The target was a galectin-2-like protein from placental mammals.

Target sequence: MEMKMGMTFTIKGKIHNCIDSFYIKLGQGKDLLNLVFNPRFDESAIVLNSWDGTNWGQELRVDHMCFSPGSDVKFTMVFQGNQFQVTLPDGYVISFPNRTSALRLCKWSLRLLLSS

Starting antibody Fv, numbered sequentially along each chain: VH: QVQLPESGPRLVKPSETLSLTCSVSGETINRADYAWTWIRQHPGKGLEWIGNIDFVMFKLYSPSLKTRLTISIDTSKNQFYLRLNSATAADTAVYYCARKTGESDLEDDYPYGMDVWGQGTTVTVSS VL: DIVMTQSPLSLPVTPGEPASISCRSSQSLLDSDGYSYLDWYLQKPGQSPQLLIYLASNRFSGVPDRFSGSGSGTYFTLKISRVEAEDVGVYYCMQSIHGFLTFGQGTKVEIK

The predicted pose of the binder on its target:
């Protein structure tokens, strides 16, 4: 699936009450991850990065934490060509560069666990 | 060939901290596609999962151990660690580390599961 | 919490005969991707566990074809078409549907 301007990923679910972080991967699997979005509760920060198949890129760390274990969440990621825009549940916006020039976003995975 | 040796056997006194190291050889631990896992086996009993950690610091802990448990990773040493505070005799077990494949990459026919295990190390918690 | 229940807990076998082990979960292990997140492991005497089957039915590399896994959702079966002496040990099922891992109690397979 090719990325198109304005393509939107809506994420909703319930964060498990027994985890210290969660993450979302957007990319082409183990070979190329355009965005890893990783809220870390134990660090009180959201960490964003990319994986080129061999190396991690430069971390972007954001101190704005609006996620908590056990809560329901709904937020979005929008592809804007040269960047991703993440709108958090409270409306706070994070921009992260798309570090690849010929991006094809073929799959995604979610480690957002539902409370049982 | 990837290998995951645990630290040798440990005798730990009750109330002290149980600490173990898993050394990863044959590949870098600094990867997006694996999680690094601790499992234990009490004498004469079955396997019990302790927790996982990966490079993006995503951690999952067994709920029964979470309040006493810390798993950490040092990519510069290619190691990950287990700390279990306030040890009791009930923590006596053989401790294994294992490599777990990622869940997101099934389209590439990627193996799923704990495909590489350490040899195990015995920890005894006793006065 | 997901409870994994194996049956039988002890399975004496005669070499050359088939064997079957069942595993039941208290919750569905079927994800929206169509896979059931159930693995089988073998721990031979004095050894570390080894992966046999992943995602209910996929044999791990190097595992003999006499081993097969089946099932979906809440009920799963491991079959050995013709048991060999080297197949003795304790067999564990394990669930990973939400990232938290739970093993069954184990099934001890031994030569009678």
């Amino acid at each position: 699936m090719e990325m198109k301007m304005g393509m939107t990923f809506t994420i909703k679910g319930k964060i498990h009450n027994c985890i210290d972080s969660f993450y979302i991967k957007l990319g082409q699997g183990k070979d190329l991850l355009n965005l890893v979005f990783n809220p870390r509760f134990d660090e009180s920060a959201i960490v964003l990065n990319s994986w080129d198949g061999t190396n991690w890129g430069q971390e972007l760390r954001v101190d704005h934490m609006c996620f908590s274990p056990g809560s329901d969440v709904k937020f979005t990621m929008v592809f804007q060509g040269n960047q991703f825009q993440v709108t958090l549940p409270d409306g706070y916006v994070i921009s992260f560069p798309n570090r690849t020039s010929a991006l094809r976003l073929c799959k995604w995975s979610l480690r957002l666990l539902l409370s049982s | 060939q990837v290998q995951l040796p645990e630290s040798g056997p440990r005798l730990v006194k009750p109330s002290e901290t149980l600490s173990l190291t898993c050394s990863v050889s044959g590949e870098t631990i600094n990867r997006a596609d694996y999680a690094w896992t601790w499992i234990r086996q009490h004498p004469g009993k079955g396997l019990e999962w302790i927790g996982n950690i990966d490079f993006v610091m995503f951690k999952l802990y067994s709920p029964s151990l979470k309040t006493r448990l810390t798993i950490s990773i040092d990519t510069s040493k290619n190691q990950f660690y287990l700390r279990l505070n306030s040890a009791t005799a009930a923590d006596t077990a053989v401790y294994y580390c294992a490599r777990k494949t990622g869940e997101s990459d099934l389209e590439d026919d990627y193996p799923y599961g704990m495909d590489v295990w350490g040899q195990g190390t015995t920890v005894t918690v006793s006065s | 919490d997901i409870v994994m229940t194996q049956s039988p807990l002890s399975l004496p076998v005669t070499p050359g005969e088939p064997a079957s082990i069942s595993c039941r979960s208290s919750q569905s292990l079927l994800d929206s991707d169509g896979y059931s997140y159930l693995d089988w492991y073998l721990q031979k005497p004095g050894q570390s566990p080894q992966l046999l089957i992943y995602l209910a039915s996929n044999r791990f590399s190097g595992v003999p074809d006499r081993f097969s896994g089946s099932g979906s959702g809440t009920y799963f079966t491991l079959k050995i078409s013709r048991v060999e002496a080297e197949d003795v040990g304790v067999y564990y099922c394990m669930q990973s549907i939400h990232g938290f891992l739970t093993f069954g109690q184990g099934t001890k397979v031994e030569i009678k």

All structures and binding outcomes here were predicted by computer, not measured.

The first variant carried heavy-chain A32Y, and predicted binding was essentially unchanged. Ala32, in CDR-H1, had rested against the target's Trp51 and Trp56. The larger tyrosine lay against Lys30, Asp31 and Leu33 instead, while heavy-chain Asn30 and Phe55 took up contact with Trp51, apparently an even trade.

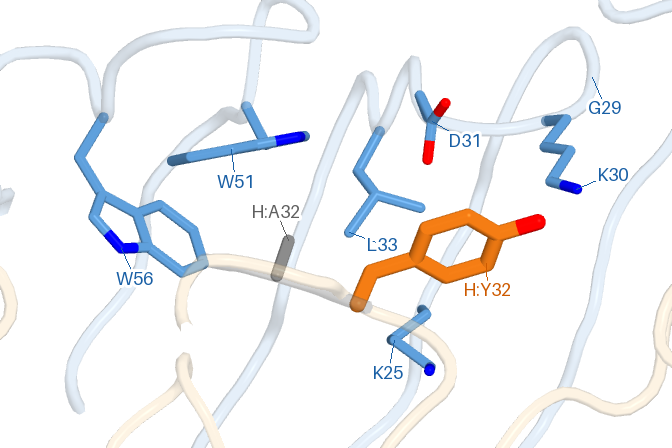
Heavy-chain A32Y, with the old side chain gray, the new one orange, and target residues including Lys30, Asp31 and Trp51 blue. Each close-up shows one of several predicted models, with close polar atoms joined by dashes; the text goes by what most predictions agree on, which may be fewer bonds.

Heavy-chain F55Y and E103K together also left the modelled interaction about level. Either ring at position 55, in CDR-H2, met the target's Trp56. In CDR-H3, Glu103 had touched the target's Arg111, whereas the lysine only grazed Lys30. Heavy-chain Asp108 lost its salt bridge to target Lys107, but Asp109 formed one with Arg111, which may have compensated.

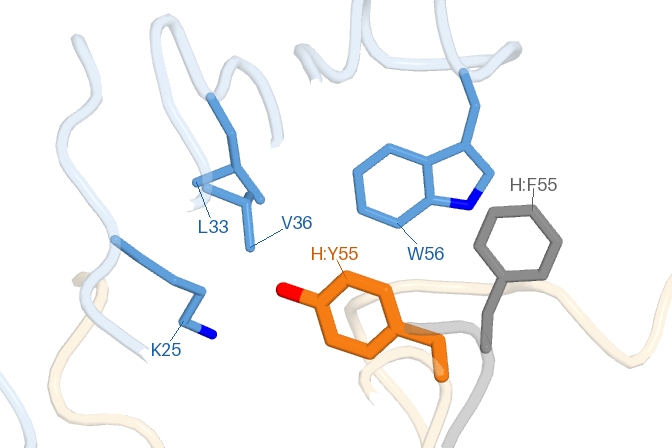
Heavy-chain F55Y near the target's Leu33, Val36 and Trp56.

Heavy-chain F58Y made no real difference to predicted binding. This CDR-H2 phenylalanine had covered the target's Ser21, Phe22 and Tyr23, and the tyrosine kept only Tyr23. Heavy-chain Glu107 replaced Asp108 as the partner of target Lys107, preserving a salt bridge there.

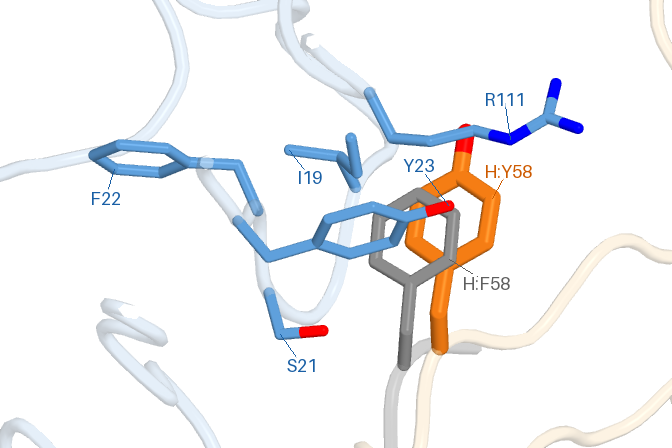
Heavy-chain F58Y beside the target's Ser21, Phe22 and Tyr23.

The pairing of heavy-chain D54P and Y61L was expected to hurt. Asp54 and Tyr61, both in CDR-H2, had only brushed the target's Tyr23 and Asp20, respectively. The variant could not be placed reliably on the target, so there were no new contacts to interpret. Proline may have distorted the loop, but neither edit was tested alone.

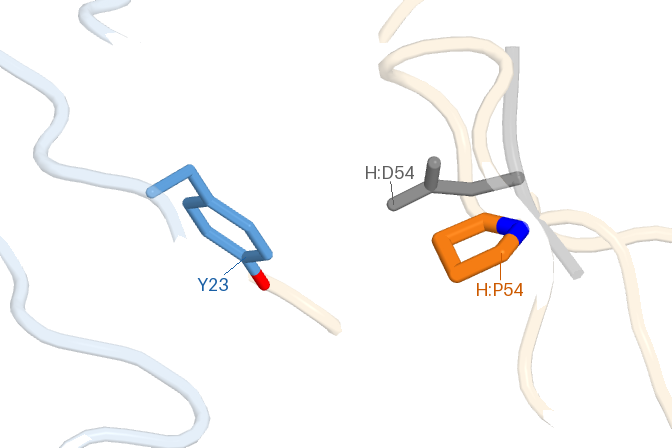
Heavy-chain D54P with the target's Tyr23.

With heavy-chain V56Y, the prediction held steady. Val56, in CDR-H2, had nestled against the target's Tyr23, Asn38 and Trp56, with a backbone hydrogen bond to Arg40. Tyrosine kept Tyr23 and Trp56 but exchanged the others for Lys25, Leu33 and Val36, and heavy-chain Asp33 gained a salt bridge to target Lys30. The ring seemed to be accommodated without adding anything overall.

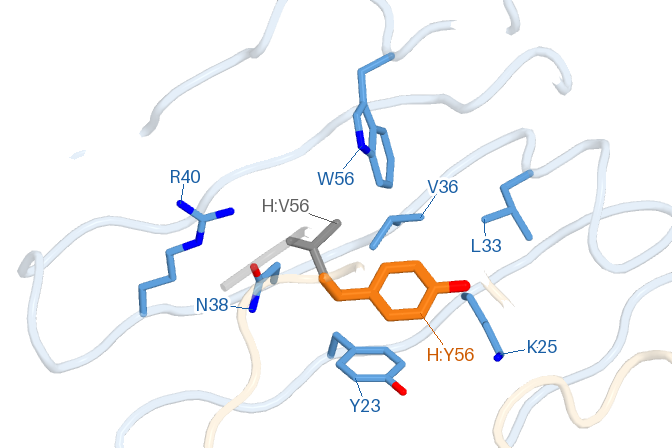
Heavy-chain V56Y among the target's Tyr23, Lys25, Leu33, Val36 and Trp56.

Heavy-chain E103M was likewise neutral in the model. The glutamate's contact with target Arg111 gave way to a faint one between methionine and Lys25, while light-chain Asp31 formed a salt bridge with Arg111. Other acids could apparently serve that arginine. None of the edits so far was carried forward.

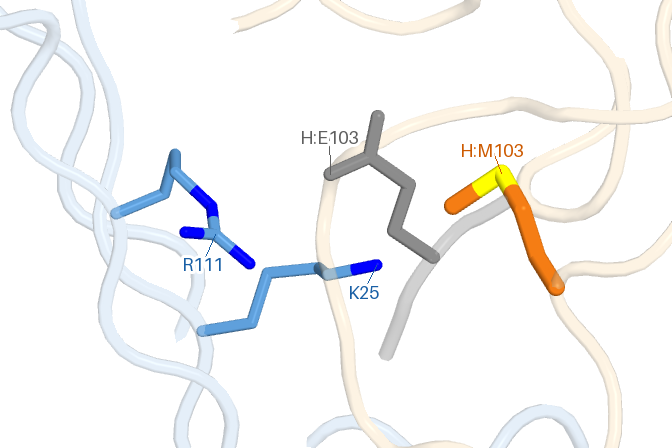
Heavy-chain E103M with the target's Lys25 and Arg111.

Heavy-chain A35D brought a predicted gain. Ala35, in CDR-H1, had made no consistent contact, but aspartate formed a salt bridge with the target's Arg111, a plausible source of the benefit. Nearby, heavy-chain Asn30 took over from Ala32 against target Trp51 and hydrogen-bonded to the backbone of Thr54. This variant became the current lead.

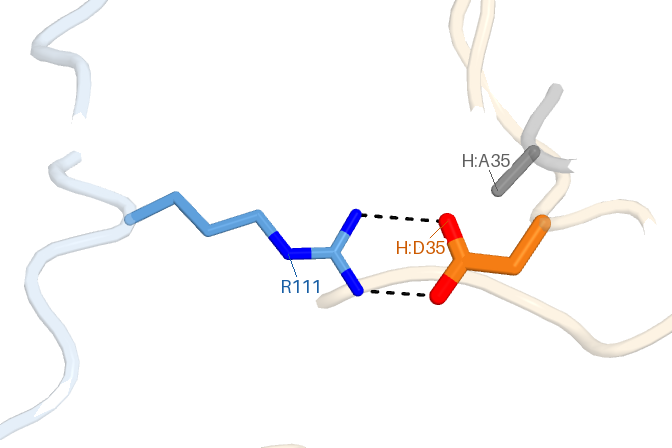
Heavy-chain A35D with the target's Arg111.

On that background, heavy-chain D105Q made the modelled interaction weaker. Asp105, in CDR-H3, had lain against the target's Ser109, while the uncharged glutamine scarcely reached Trp108. Heavy-chain Asn30 also lost its hydrogen bond, and Val56 lost the target's Val36 and Asn38. Removing a negative charge near a basic surface may have shifted the whole fit.

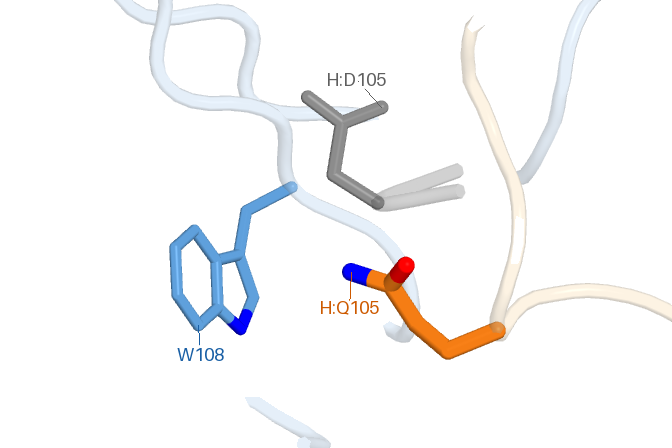
Heavy-chain D105Q near the target's Trp108, with the old binder laid onto the new pose.

Heavy-chain D35E combined with E107P was predicted to diminish binding. Glutamate at 35 kept the charge but lost the salt bridge to target Arg111, and heavy-chain Asp54 lost its own bridge to that arginine. In CDR-H3, Glu107 had touched the target's Lys30, whereas proline met Cys106. Heavy-chain Asn30 also let go of target Trp51 and Thr54. The longer acid, the stiffer loop or both could have been responsible.

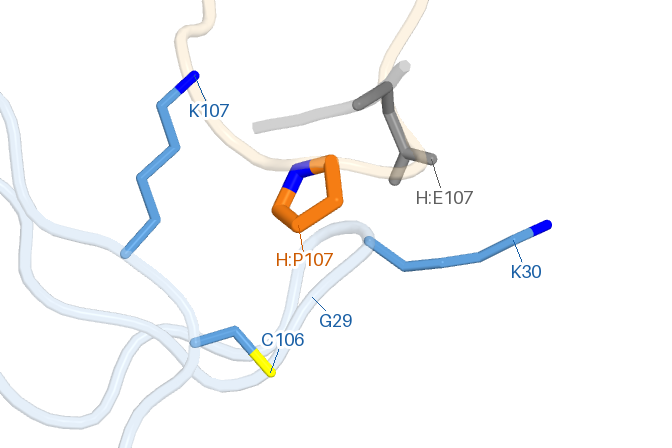
Heavy-chain E107P near the target's Lys30, Cys106 and Lys107.

Predicted binding was stronger with heavy-chain L106S and light-chain H98Q. Leu106, in CDR-H3, had touched the target's Lys25, Lys30, Leu33 and Lys107, with a backbone hydrogen bond to the last, and serine kept none of this. In CDR-L3, His98 had skimmed the target's Leu113 and Leu114, while glutamine settled against Leu114. Heavy-chain Asp105 also moved against target Lys107. With so much contact surrendered, these changes did not readily explain the gain, and neither edit could be credited alone. Both entered the current lead.

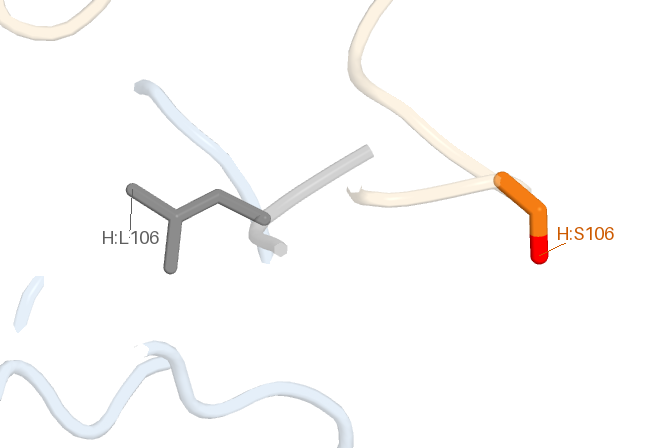
Heavy-chain L106S, with the old binder laid onto the new pose and no target residue close enough to draw.

Heavy-chain D105Q, tried on this new background, produced a large predicted loss. Aspartate had sat against the target's Lys107, but glutamine made only glancing contact with Trp108 and Ser109. Heavy-chain Asp54 lost its salt bridge to target Arg111, and Val56 again came away from Val36 and Asn38. The effect thus extended into CDR-H2.

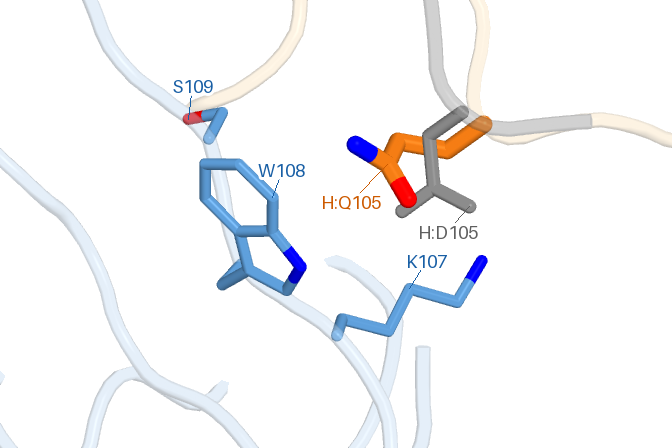
Heavy-chain D105Q near the target's Lys107, Trp108 and Ser109.

Heavy-chain D105E left predicted binding about where it was, and the current lead stood. Glutamate made only marginal contact with target Lys107, less than aspartate had. Since it is about the size of glutamine but retains the charge, the comparison suggested that negative charge mattered more here than close packing.

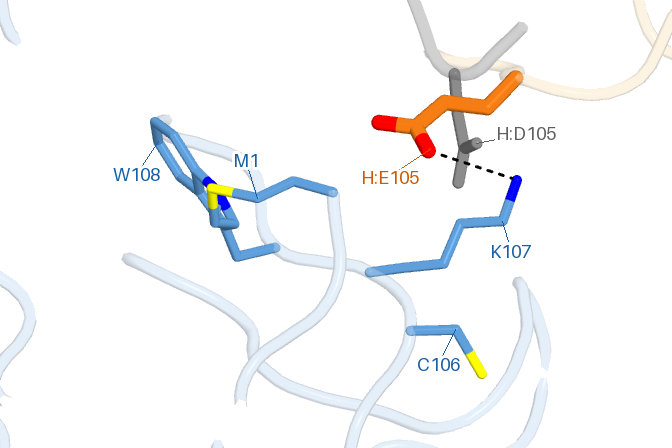
Heavy-chain D105E near the target's Cys106, Lys107 and Trp108.

Heavy-chain A32S was predicted to boost binding greatly. In the current lead, Ala32 had been only loosely in touch with the target's Lys25, Lys30 and Trp51. Serine hydrogen-bonded to the backbone of Lys30 and to Asp31. Tyrosine had reached those residues in the starting design without such bonds or any benefit, so a hydroxyl on a short side chain probably suited this loop. The edit joined the current lead.

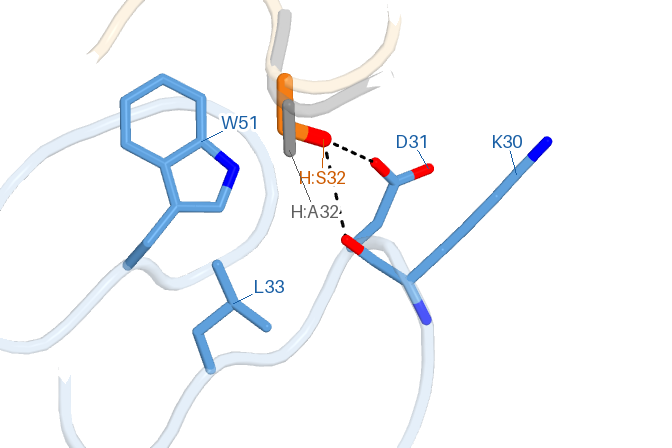
Heavy-chain A32S beside the target's Lys30 and Asp31.

The modelled interaction became much weaker with heavy-chain F58K. Phe58 had by now been lying against the target's Ser21, Tyr23, Arg111 and Leu112, and lysine retained only Ser21. Heavy-chain Asp109 lost its salt bridge to target Lys30, and heavy-chain Arg31 ended up near that same positive charge. Given the earlier tolerance of tyrosine, the site appeared to favor an aromatic ring over a flexible, positive side chain.

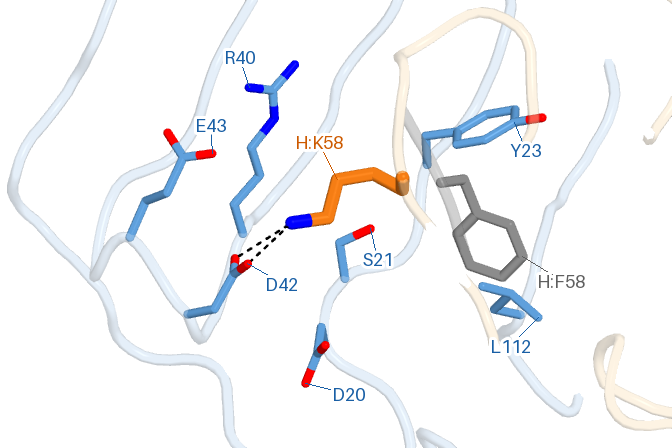
Heavy-chain F58K near the target's Ser21, Tyr23 and Leu112.

Heavy-chain F55Y, this time alone, was expected to hurt badly. Phe55 had fitted against the target's Leu33, Trp51 and Trp56, and tyrosine traded that hydrophobic cluster for a hydrogen bond to the backbone of Lys30. Heavy-chain Asn30 lost its hydrogen bond, and Val56 lost target Val36 and Asn38. The same edit had been tolerated alongside E103K in the starting design, where the ring met only Trp56, so the more enclosed fit may have left no room for a hydroxyl.

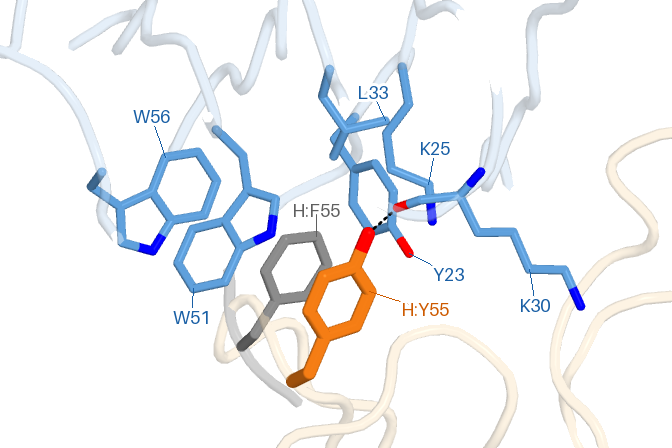
Heavy-chain F55Y among the target's Lys30, Leu33, Trp51 and Trp56.

Heavy-chain F55W gave a predicted loss. Tryptophan kept the phenylalanine's contacts with target Leu33, Trp51 and Trp56 and added Tyr23 and Lys25. However, heavy-chain Ser32 lost its hydrogen bond to target Asp31, Val56 lost Asn38, and Asp109 lost its salt bridge to Lys30. The bigger ring seemed to gain contacts at its neighbors' expense.

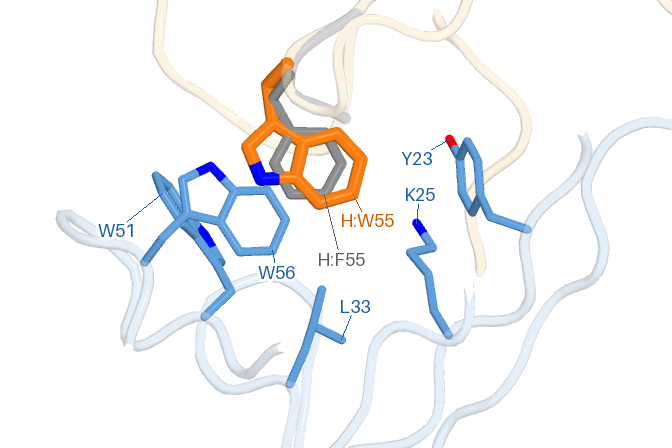
Heavy-chain F55W among the target's Tyr23, Leu33, Trp51 and Trp56.

The best design therefore carried heavy-chain A32S, A35D and L106S with light-chain H98Q. Its predicted binding was far stronger than the starting design's, and its interface was modelled with confidence.

Final sequence: VH: QVQLPESGPRLVKPSETLSLTCSVSGETINRSDYDWTWIRQHPGKGLEWIGNIDFVMFKLYSPSLKTRLTISIDTSKNQFYLRLNSATAADTAVYYCARKTGESDSEDDYPYGMDVWGQGTTVTVSS VL: DIVMTQSPLSLPVTPGEPASISCRSSQSLLDSDGYSYLDWYLQKPGQSPQLLIYLASNRFSGVPDRFSGSGSGTYFTLKISRVEAEDVGVYYCMQSIQGFLTFGQGTKVEIK

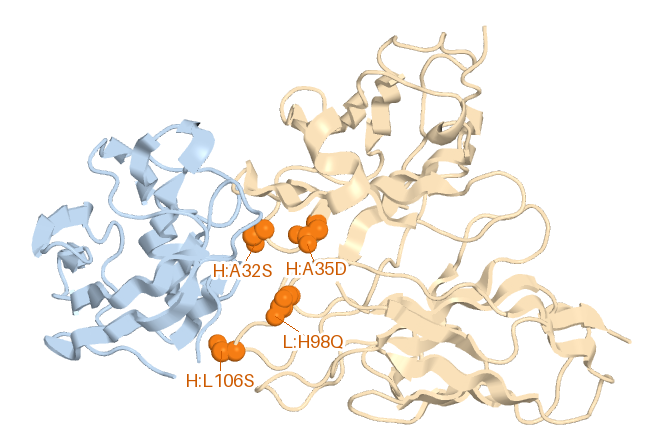
The final complex, with the target pale blue, the binder pale orange, and side chains that differ from the start as orange spheres.

Taken together, the predictions favored a hydrophobic core in CDR-H2. Heavy-chain position 55 did best as phenylalanine against the target's Leu33, Trp51 and Trp56, and position 58 suited an aromatic ring over Tyr23, Arg111 and Leu112. Val56 lay between them, and its contacts with target Val36 or Asn38 vanished in several weakened variants. Around that core, a small hydrogen-bond donor was favored at heavy-chain 32, facing target Lys30 and Asp31, with heavy-chain Asn30 holding Trp51 and Thr54.

The target's basic residues called for acids: heavy-chain Asp35 and Asp54 at Arg111, Asp109 at Lys30, and either aspartate or glutamate at 105, near Lys107. Heavy-chain Glu103 paired with target Lys25, though it had been replaceable early on. At the edge, heavy-chain Lys66 bridged to target Asp20, while light-chain Gln98 and Phe100 covered Leu114, His16 and Leu112.

The predictions argued against enlarging heavy-chain Phe55 once it was enclosed, putting lysine at 58, or neutralizing 105. They also disfavored both proline-containing pairs, although the prolines were never isolated. Extra contacts alone did not ensure a predicted gain, especially when neighboring hydrogen bonds and salt bridges were lost.